User: A phenylalanine sits on a helix of a histidine kinase from an Ardenticatenales bacterium, and a nanobody is modelled against it.

The target sequence is: MTEPHRATILVVEDNADNMFVVIELISRMPSVHFVDGYVTGRELFRMIESRPTLIPELILLDIQIPGEDGYMVLKRIRLEPRLAQTRVVALTANVMPQDIEKARLAGFDGFIGKPISFHRFPEQIDRILQGESVWESR

The starting nanobody is: DVQLVESGGGVVQPGGSLRLSCVASGYTLSNVVMGWYRQAPGKEREKVAHIFIGDLTNYADSAKGRFTISRDESKNTVYLQMNSLRPEDTAAYYCRAYFLDTKEEYWGQGTLVTVSS

In silico complex, binder last:
Amino acid sequence: MTEPHRATILVVEDNADNMFVVIELISRMPSVHFVDGYVTGRELFRMIESRPTLIPELILLDIQIPGEDGYMVLKRIRLEPRLAQTRVVALTANVMPQDIEKARLAGFDGFIGKPISFHRFPEQIDRILQGESVWESR
Amino acid sequence: DVQLVESGGGVVQPGGSLRLSCVASGYTLSNVVMGWYRQAPGKEREKVAHIFIGDLTNYADSAKGRFTISRDESKNTVYLQMNSLRPEDTAAYYCRAYFLDTKEEYWGQGTLVTVSS
């Protein structure tokens, strides 16, 4: 009998209060094995480089990272062969239709608007882990 | 206007306990991260604990196992139960509210905790 796969999720978020809420909600999901947060894309890559066997199923990426272009972070993720199957979902406060379309054209696998919904966010994450395309402004 | 008023500080011996209270007014609790922070003399203010909807909590390493954050929505009050107090817990303790929707931050005026023999 095959045990269900439990996901590894990495989060890039610079605001400590948003990070707290996101991490605690995800960590309580039965479908998640490991979740951790990084305040910059640079810190994310430092962690990935230090753990050569770590292959996350999902990266939640705040496009609006101070001092970093979130679209360039996405490009760097896409250049890493180990992360070829990793889903990258945008997590951002910029939820106008043109922002969503820009994220889609850039190659994000999904989009969730901030502030996240306490009641809907775990369900949104589970749908992503099951392979669904989630593009929701909240 | 949002106001936060702390109480419950005092002088206790090592190993003692205190319960801090933070009474909030001027808002309804939704999408608000409440927390306790402390600042010892000559040090930067540091997080002690956070609490959110559904009793989601997180603690600084120095507080784990000894401190418990909780809230009573009917009284619009957040508590910090501090057990097994040590001299290094001596600080001014501040209540903080952070509104995720508006990104507004509010602080109380603090309550002093002194742990000494």

How do they meet?

Reply: That phenylalanine, target F20, lies against binder V33, H50, F52 and N58. The binder's CDR2 loop also reaches target F118, while CDR3 meets target N15, D17 and N18. All structures and binding changes here are computed, with nothing measured experimentally. Numbering is sequential along each chain, not by an antibody scheme.

User: Binder I53 rests against target F118. What does I to P at position 53 do?

Reply: The mutant is predicted to bind far worse, with no reliable placement on the target. Proline probably gives up nonpolar contact and constrains the CDR2 backbone.

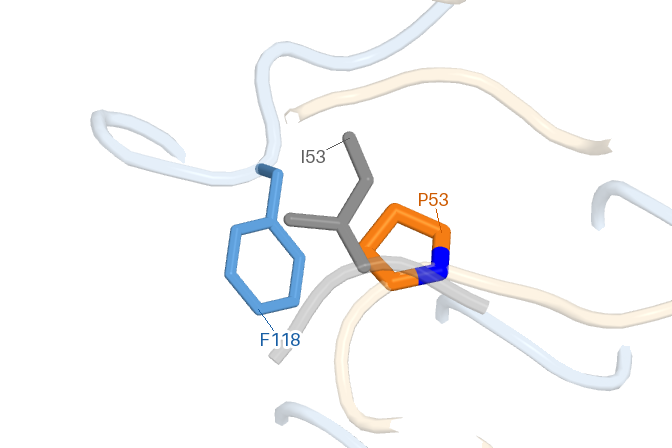
I to P at position 53 beside target F118, with the old side chain gray, the new one orange and target residues blue. The close-ups each come from a single predicted structure, whose polar contacts are dashed; the text goes by what most predictions agree on, which may be fewer bonds.

User: And G to L at position 54? The glycine just grazes target R28 and F118.

Reply: It is a far poorer predicted binder than the start, and its pose is uncertain. The loop, as it stands, may lack room for leucine.

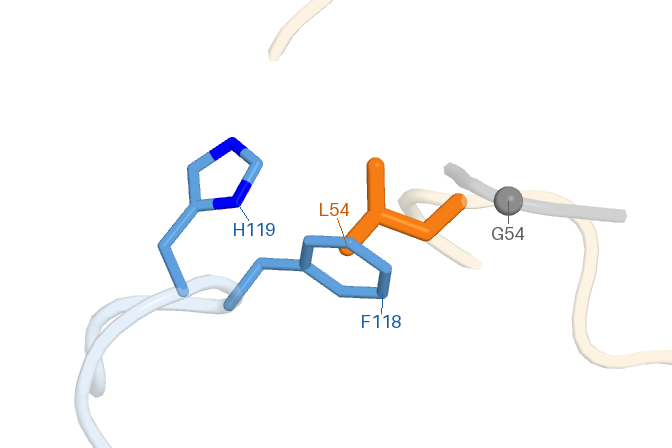
G to L at position 54, laid onto the earlier pose, near target F118 and H119.

User: What about N to E at position 31, V to K at 33, F to I at 52 and G to D at 54 together? N31 brushes target R138, V33 meets target D17 and F20, F52 meets F20 and V21, and G54 grazes R28 and F118.

Reply: The set is computed to be strongly unfavorable, leaving no dependable pose. New charges near a largely nonpolar patch may be costly, but no single mutation can be blamed.

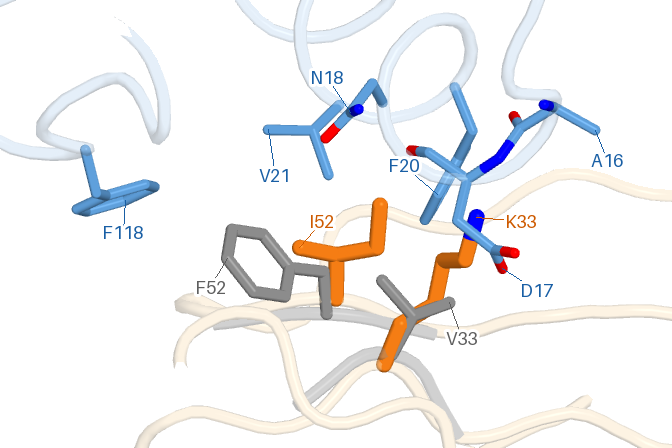
F to I at position 52 and V to K at 33, laid onto the earlier pose, near target D17, F20, V21 and F118.

User: How about G to W at position 54, again at the edge of target R28 and F118?

Reply: This mutant is expected to be a much weaker binder, so the start remains the running best. No clear pose emerges; the loop may not accommodate so large a ring.

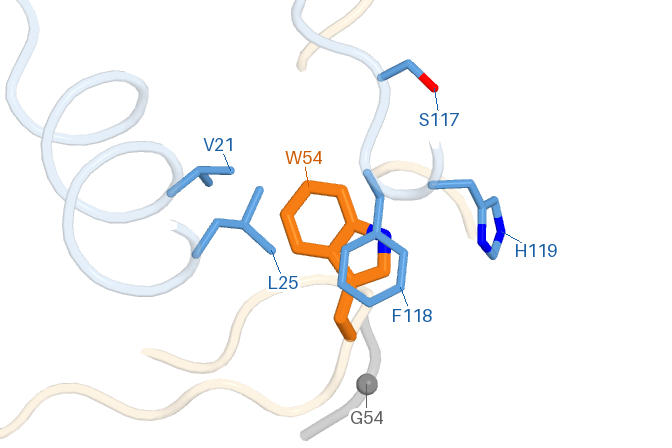
G to W at position 54, laid onto the earlier pose, near target L25, F118 and H119.

User: Consider S to D at position 30, F to A at 52, G to L at 54 and K to R at 103. S30 and K103 have no steady contacts, F52 lies on target F20 and V21, and G54 skims R28 and F118.

Reply: This mutant is predicted to bind better and becomes the running best. Binder L54 lies against target F118 and H119 and makes a backbone hydrogen bond to target R28. Binder A52 and L100 also reach F118, R103 grazes target A93, and D30 has no steady contact. Since L54 alone is unfavorable, shrinking residue 52 may make room for it, though no mutant isolates that pairing.

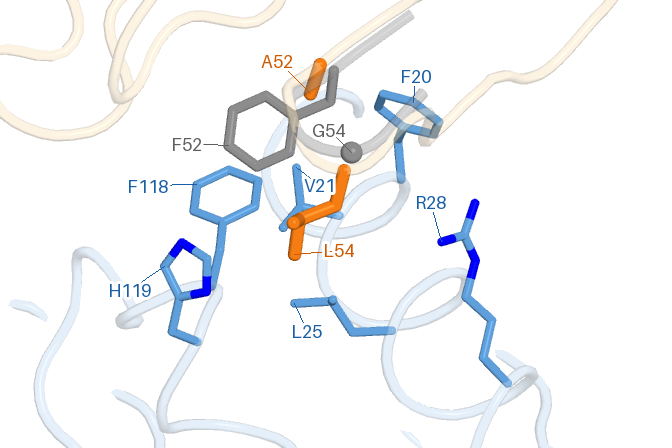
F to A at position 52 and G to L at 54, near target F20, R28, F118 and H119.

User: Binder L56 nestles among target residues including E24, L25, R28 and F118. What follows from L to G at position 56?

Reply: Predicted binding is far worse than for the running best, and the pose becomes unreliable. Glycine presumably leaves the space between helix and loop empty.

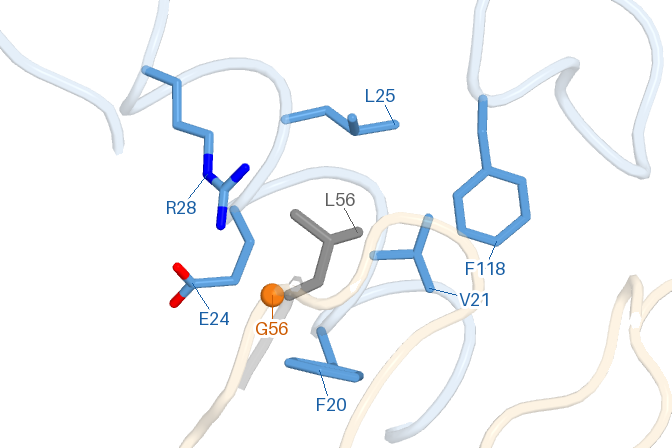
L to G at position 56, laid onto the earlier pose, near target F20, V21, E24, L25, R28 and F118.

User: And N to S at position 58, where asparagine leans on target F20?

Reply: The mutation is computed to be favorable and is carried forward. Serine still touches F20. A smaller side chain may fit more easily beside the ring, but the contacts alone don't explain the gain.

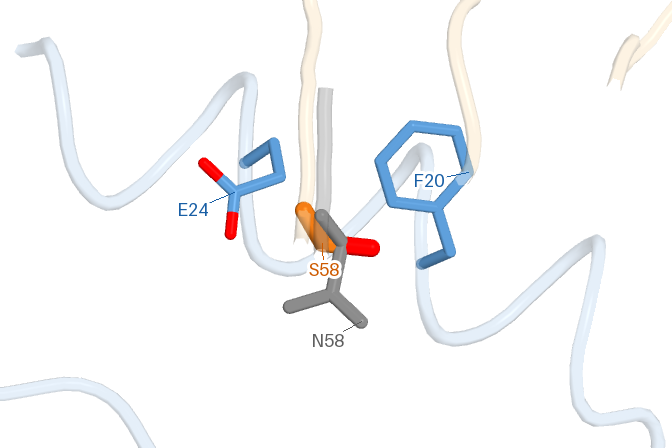
N to S at position 58, near target F20 and E24.

User: Binder Y98 hydrogen bonds to target N15 and touches target D17. What about Y to W at position 98?

Reply: That gives a poorer predicted binder. W98 touches target N15, D17 and N18, but the hydrogen bond is gone. Binder L100 also loses D17 and N18, and binder L56 loses target V21, suggesting that the bigger ring shifts the interface.

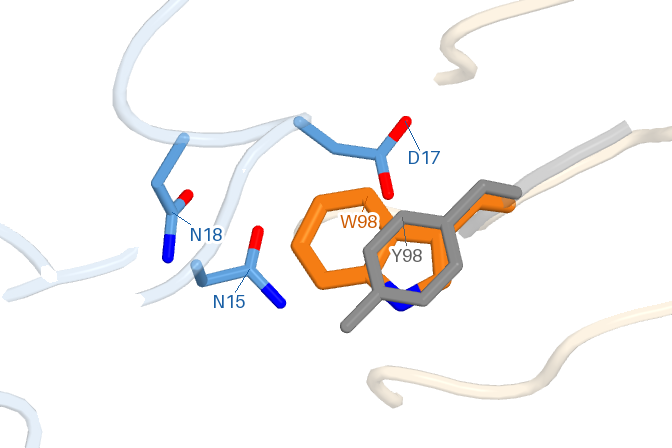
Y to W at position 98, near target N15, D17 and N18.

User: What does L to I at position 56 do? The leucine contacts target F20, V21, E24, L25, R28 and F118.

Reply: The mutant is expected to be a weaker binder. Isoleucine loses V21 and R28 while keeping the rest. Branching closer to the backbone probably fills this space less well.

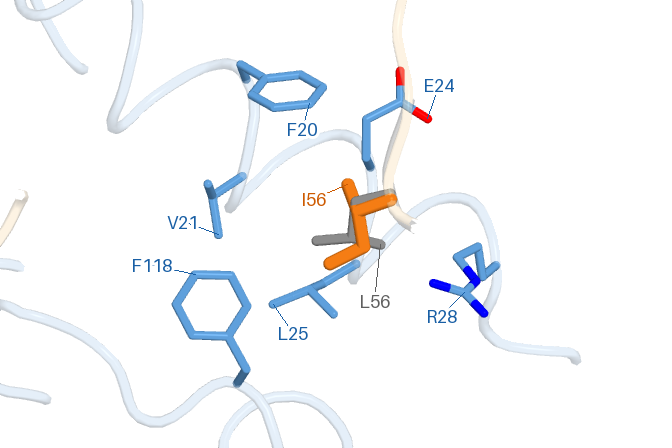
L to I at position 56, among target F20, V21, E24, L25, R28 and F118.

User: Binder R96 forms a salt bridge with target D17. How does R to N at position 96 fare?

Reply: It is predicted to bind much worse, without a trustworthy pose. Asparagine is short and neutral, so losing the charge pair is the likely cause.

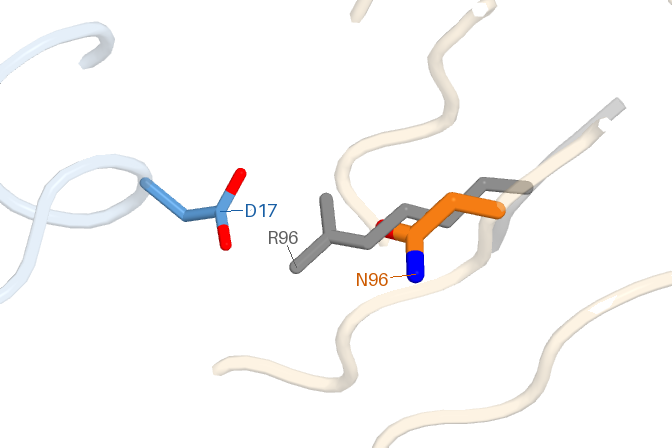
R to N at position 96, near target D17.

User: And I to Y at position 53, where isoleucine meets target F118?

Reply: Predicted binding is about the same, so the running best keeps I53. Tyrosine retains F118 and adds packing and a hydrogen bond with target H119. That bond may merely replace one with water.

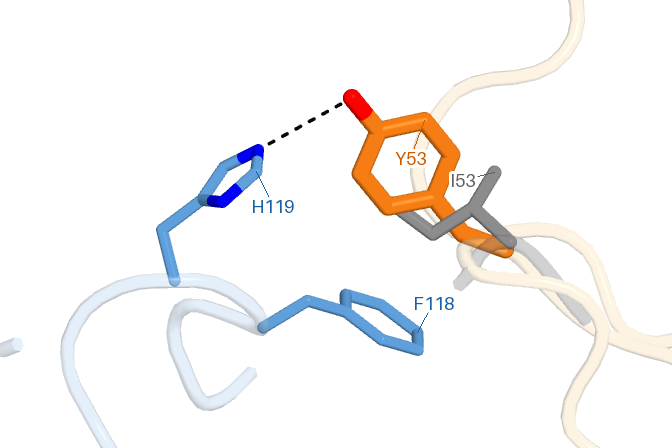
I to Y at position 53, near target F118 and H119.

User: Binder S58 sits against target F20. What about S to G at position 58?

Reply: This is computed to be unfavorable. Glycine hardly reaches F20, although binder D101 gains contact with target P115. Position 58 seems to suit a side chain that is small yet still meets the ring.

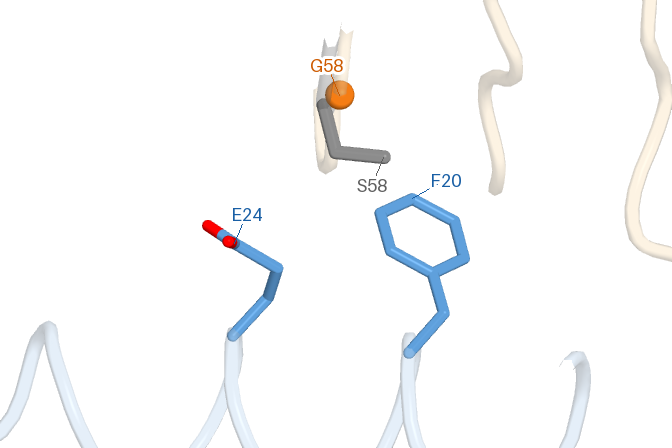
S to G at position 58, near target F20 and E24.

User: Take A to G at position 52, I to T at 53, L to R at 56 and S to I at 58. A52 now touches target F20 and F118, I53 touches F118, L56 spans the helix and F118, and S58 touches F20.

Reply: The result is a far poorer predicted binder with no settled pose. Putting polar and charged groups into the nonpolar contact is a plausible cause, though the individual effects can't be separated.

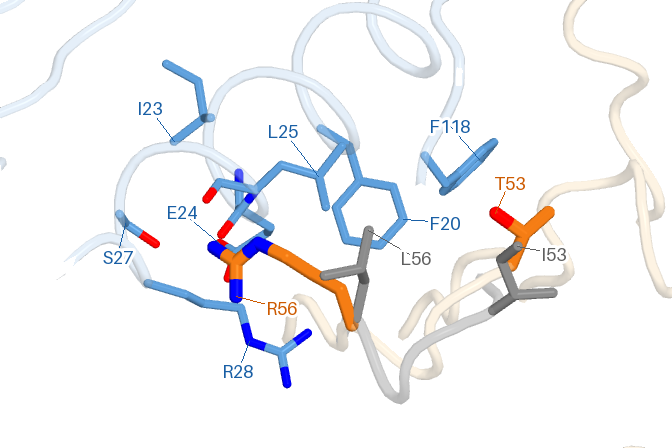
L to R at position 56 and I to T at 53, laid onto the earlier pose, near target F20, E24, L25, R28 and F118.

User: What of I to L at position 53, L to I at 54, D to E at 55 and L to I at 100? I53 meets target F118, L54 meets R28, F118 and H119, D55 brushes R28, and L100 meets D17, N18 and F118.

Reply: Together they are predicted to bind far worse, and the placement is uncertain. Each swap preserves chemical character, so shape probably matters at one or more of these positions.

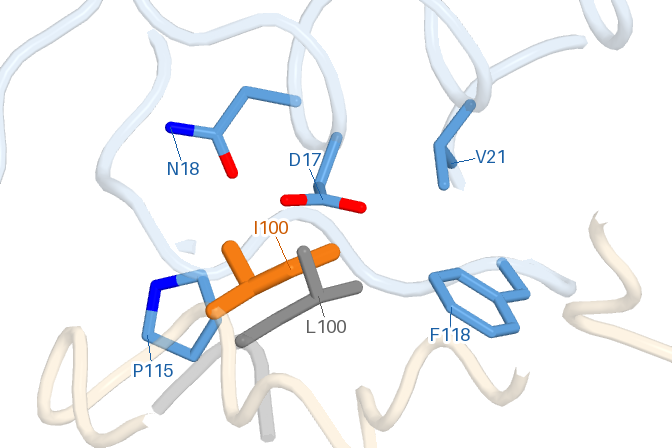
L to I at position 100, near target D17, N18 and F118.

User: And L to V at position 54 alone? The leucine lies on target F118 and H119, with a backbone hydrogen bond to target R28.

Reply: A much weaker binder is expected. Valine only skims those residues, the hydrogen bond disappears, and binder L56 loses F118. Binder N31 gains target P115 and a hydrogen bond to target R138, without making up the loss. Valine is probably too short, or branches too near the backbone.

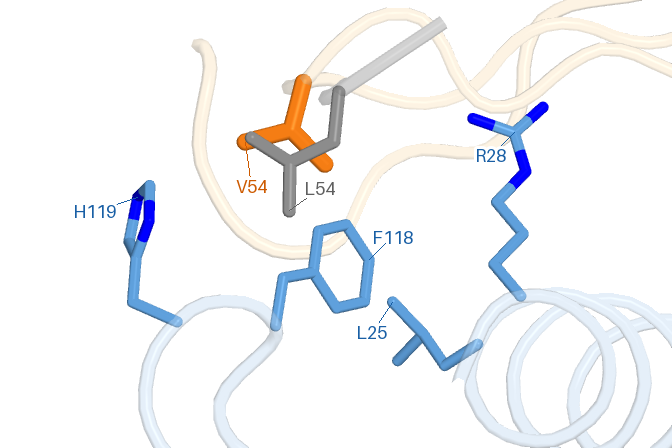
L to V at position 54, near target L25, R28, F118 and H119.

User: In the running best, N31 lightly touches target F118. What does N to M at position 31 do?

Reply: The mutation is computed to be roughly neutral and is not kept. Methionine settles against target P115 and F118, so extra packing at this edge seems to add little.

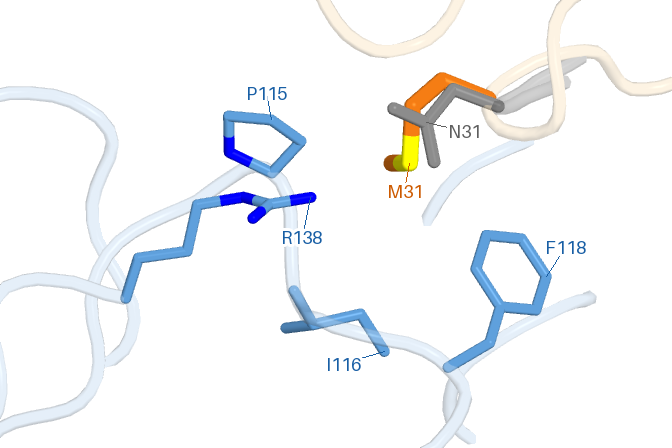
N to M at position 31, near target P115, I116, F118 and R138.

User: Binder I51 only grazes target F20. How about I to Y at position 51?

Reply: This mutant is a better predicted binder and becomes the running best. Tyrosine still only grazes F20, while binder D101 gains target P115. That contact also appears in the unfavorable G58 mutant, so the contacts don't explain the gain; an indirect effect on loop shape is possible.

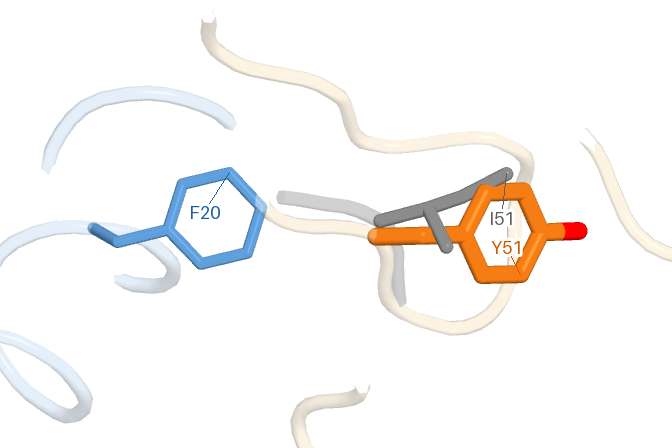
I to Y at position 51, near target F20.

User: Which design is best overall?

Reply: It carries S to D at position 30, I to Y at 51, F to A at 52, G to L at 54, N to S at 58 and K to R at 103. It is predicted to bind far better than the start, with a confidently modelled interface.

Its sequence is: DVQLVESGGGVVQPGGSLRLSCVASGYTLDNVVMGWYRQAPGKEREKVAHYAILDLTSYADSAKGRFTISRDESKNTVYLQMNSLRPEDTAAYYCRAYFLDTREEYWGQGTLVTVSS

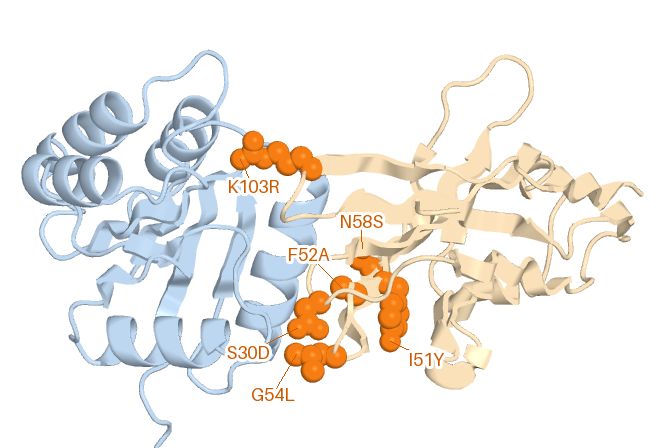
The whole final complex, with the target pale blue, the binder pale orange and side chains that differ from the start as orange spheres.

User: What does this target want from a binder?

Reply: The predictions favor a closely fitted nonpolar CDR2 over target F20 and F118. That means binder L56 between helix and loop, isoleucine or tyrosine at 53, and L54 in the company of a small residue at 52. Serine suits position 58, and tyrosine suits 51 for unclear reasons.

In CDR3, they favor keeping R96 paired with target D17 and Y98 hydrogen bonded to target N15, with L100 linking that polar patch to target F118.

They disfavor proline at 53, glycine at 56 or 58, valine at 54, isoleucine at 56, asparagine at 96, tryptophan at 98, and bulk at 54 in the otherwise unchanged starting loop.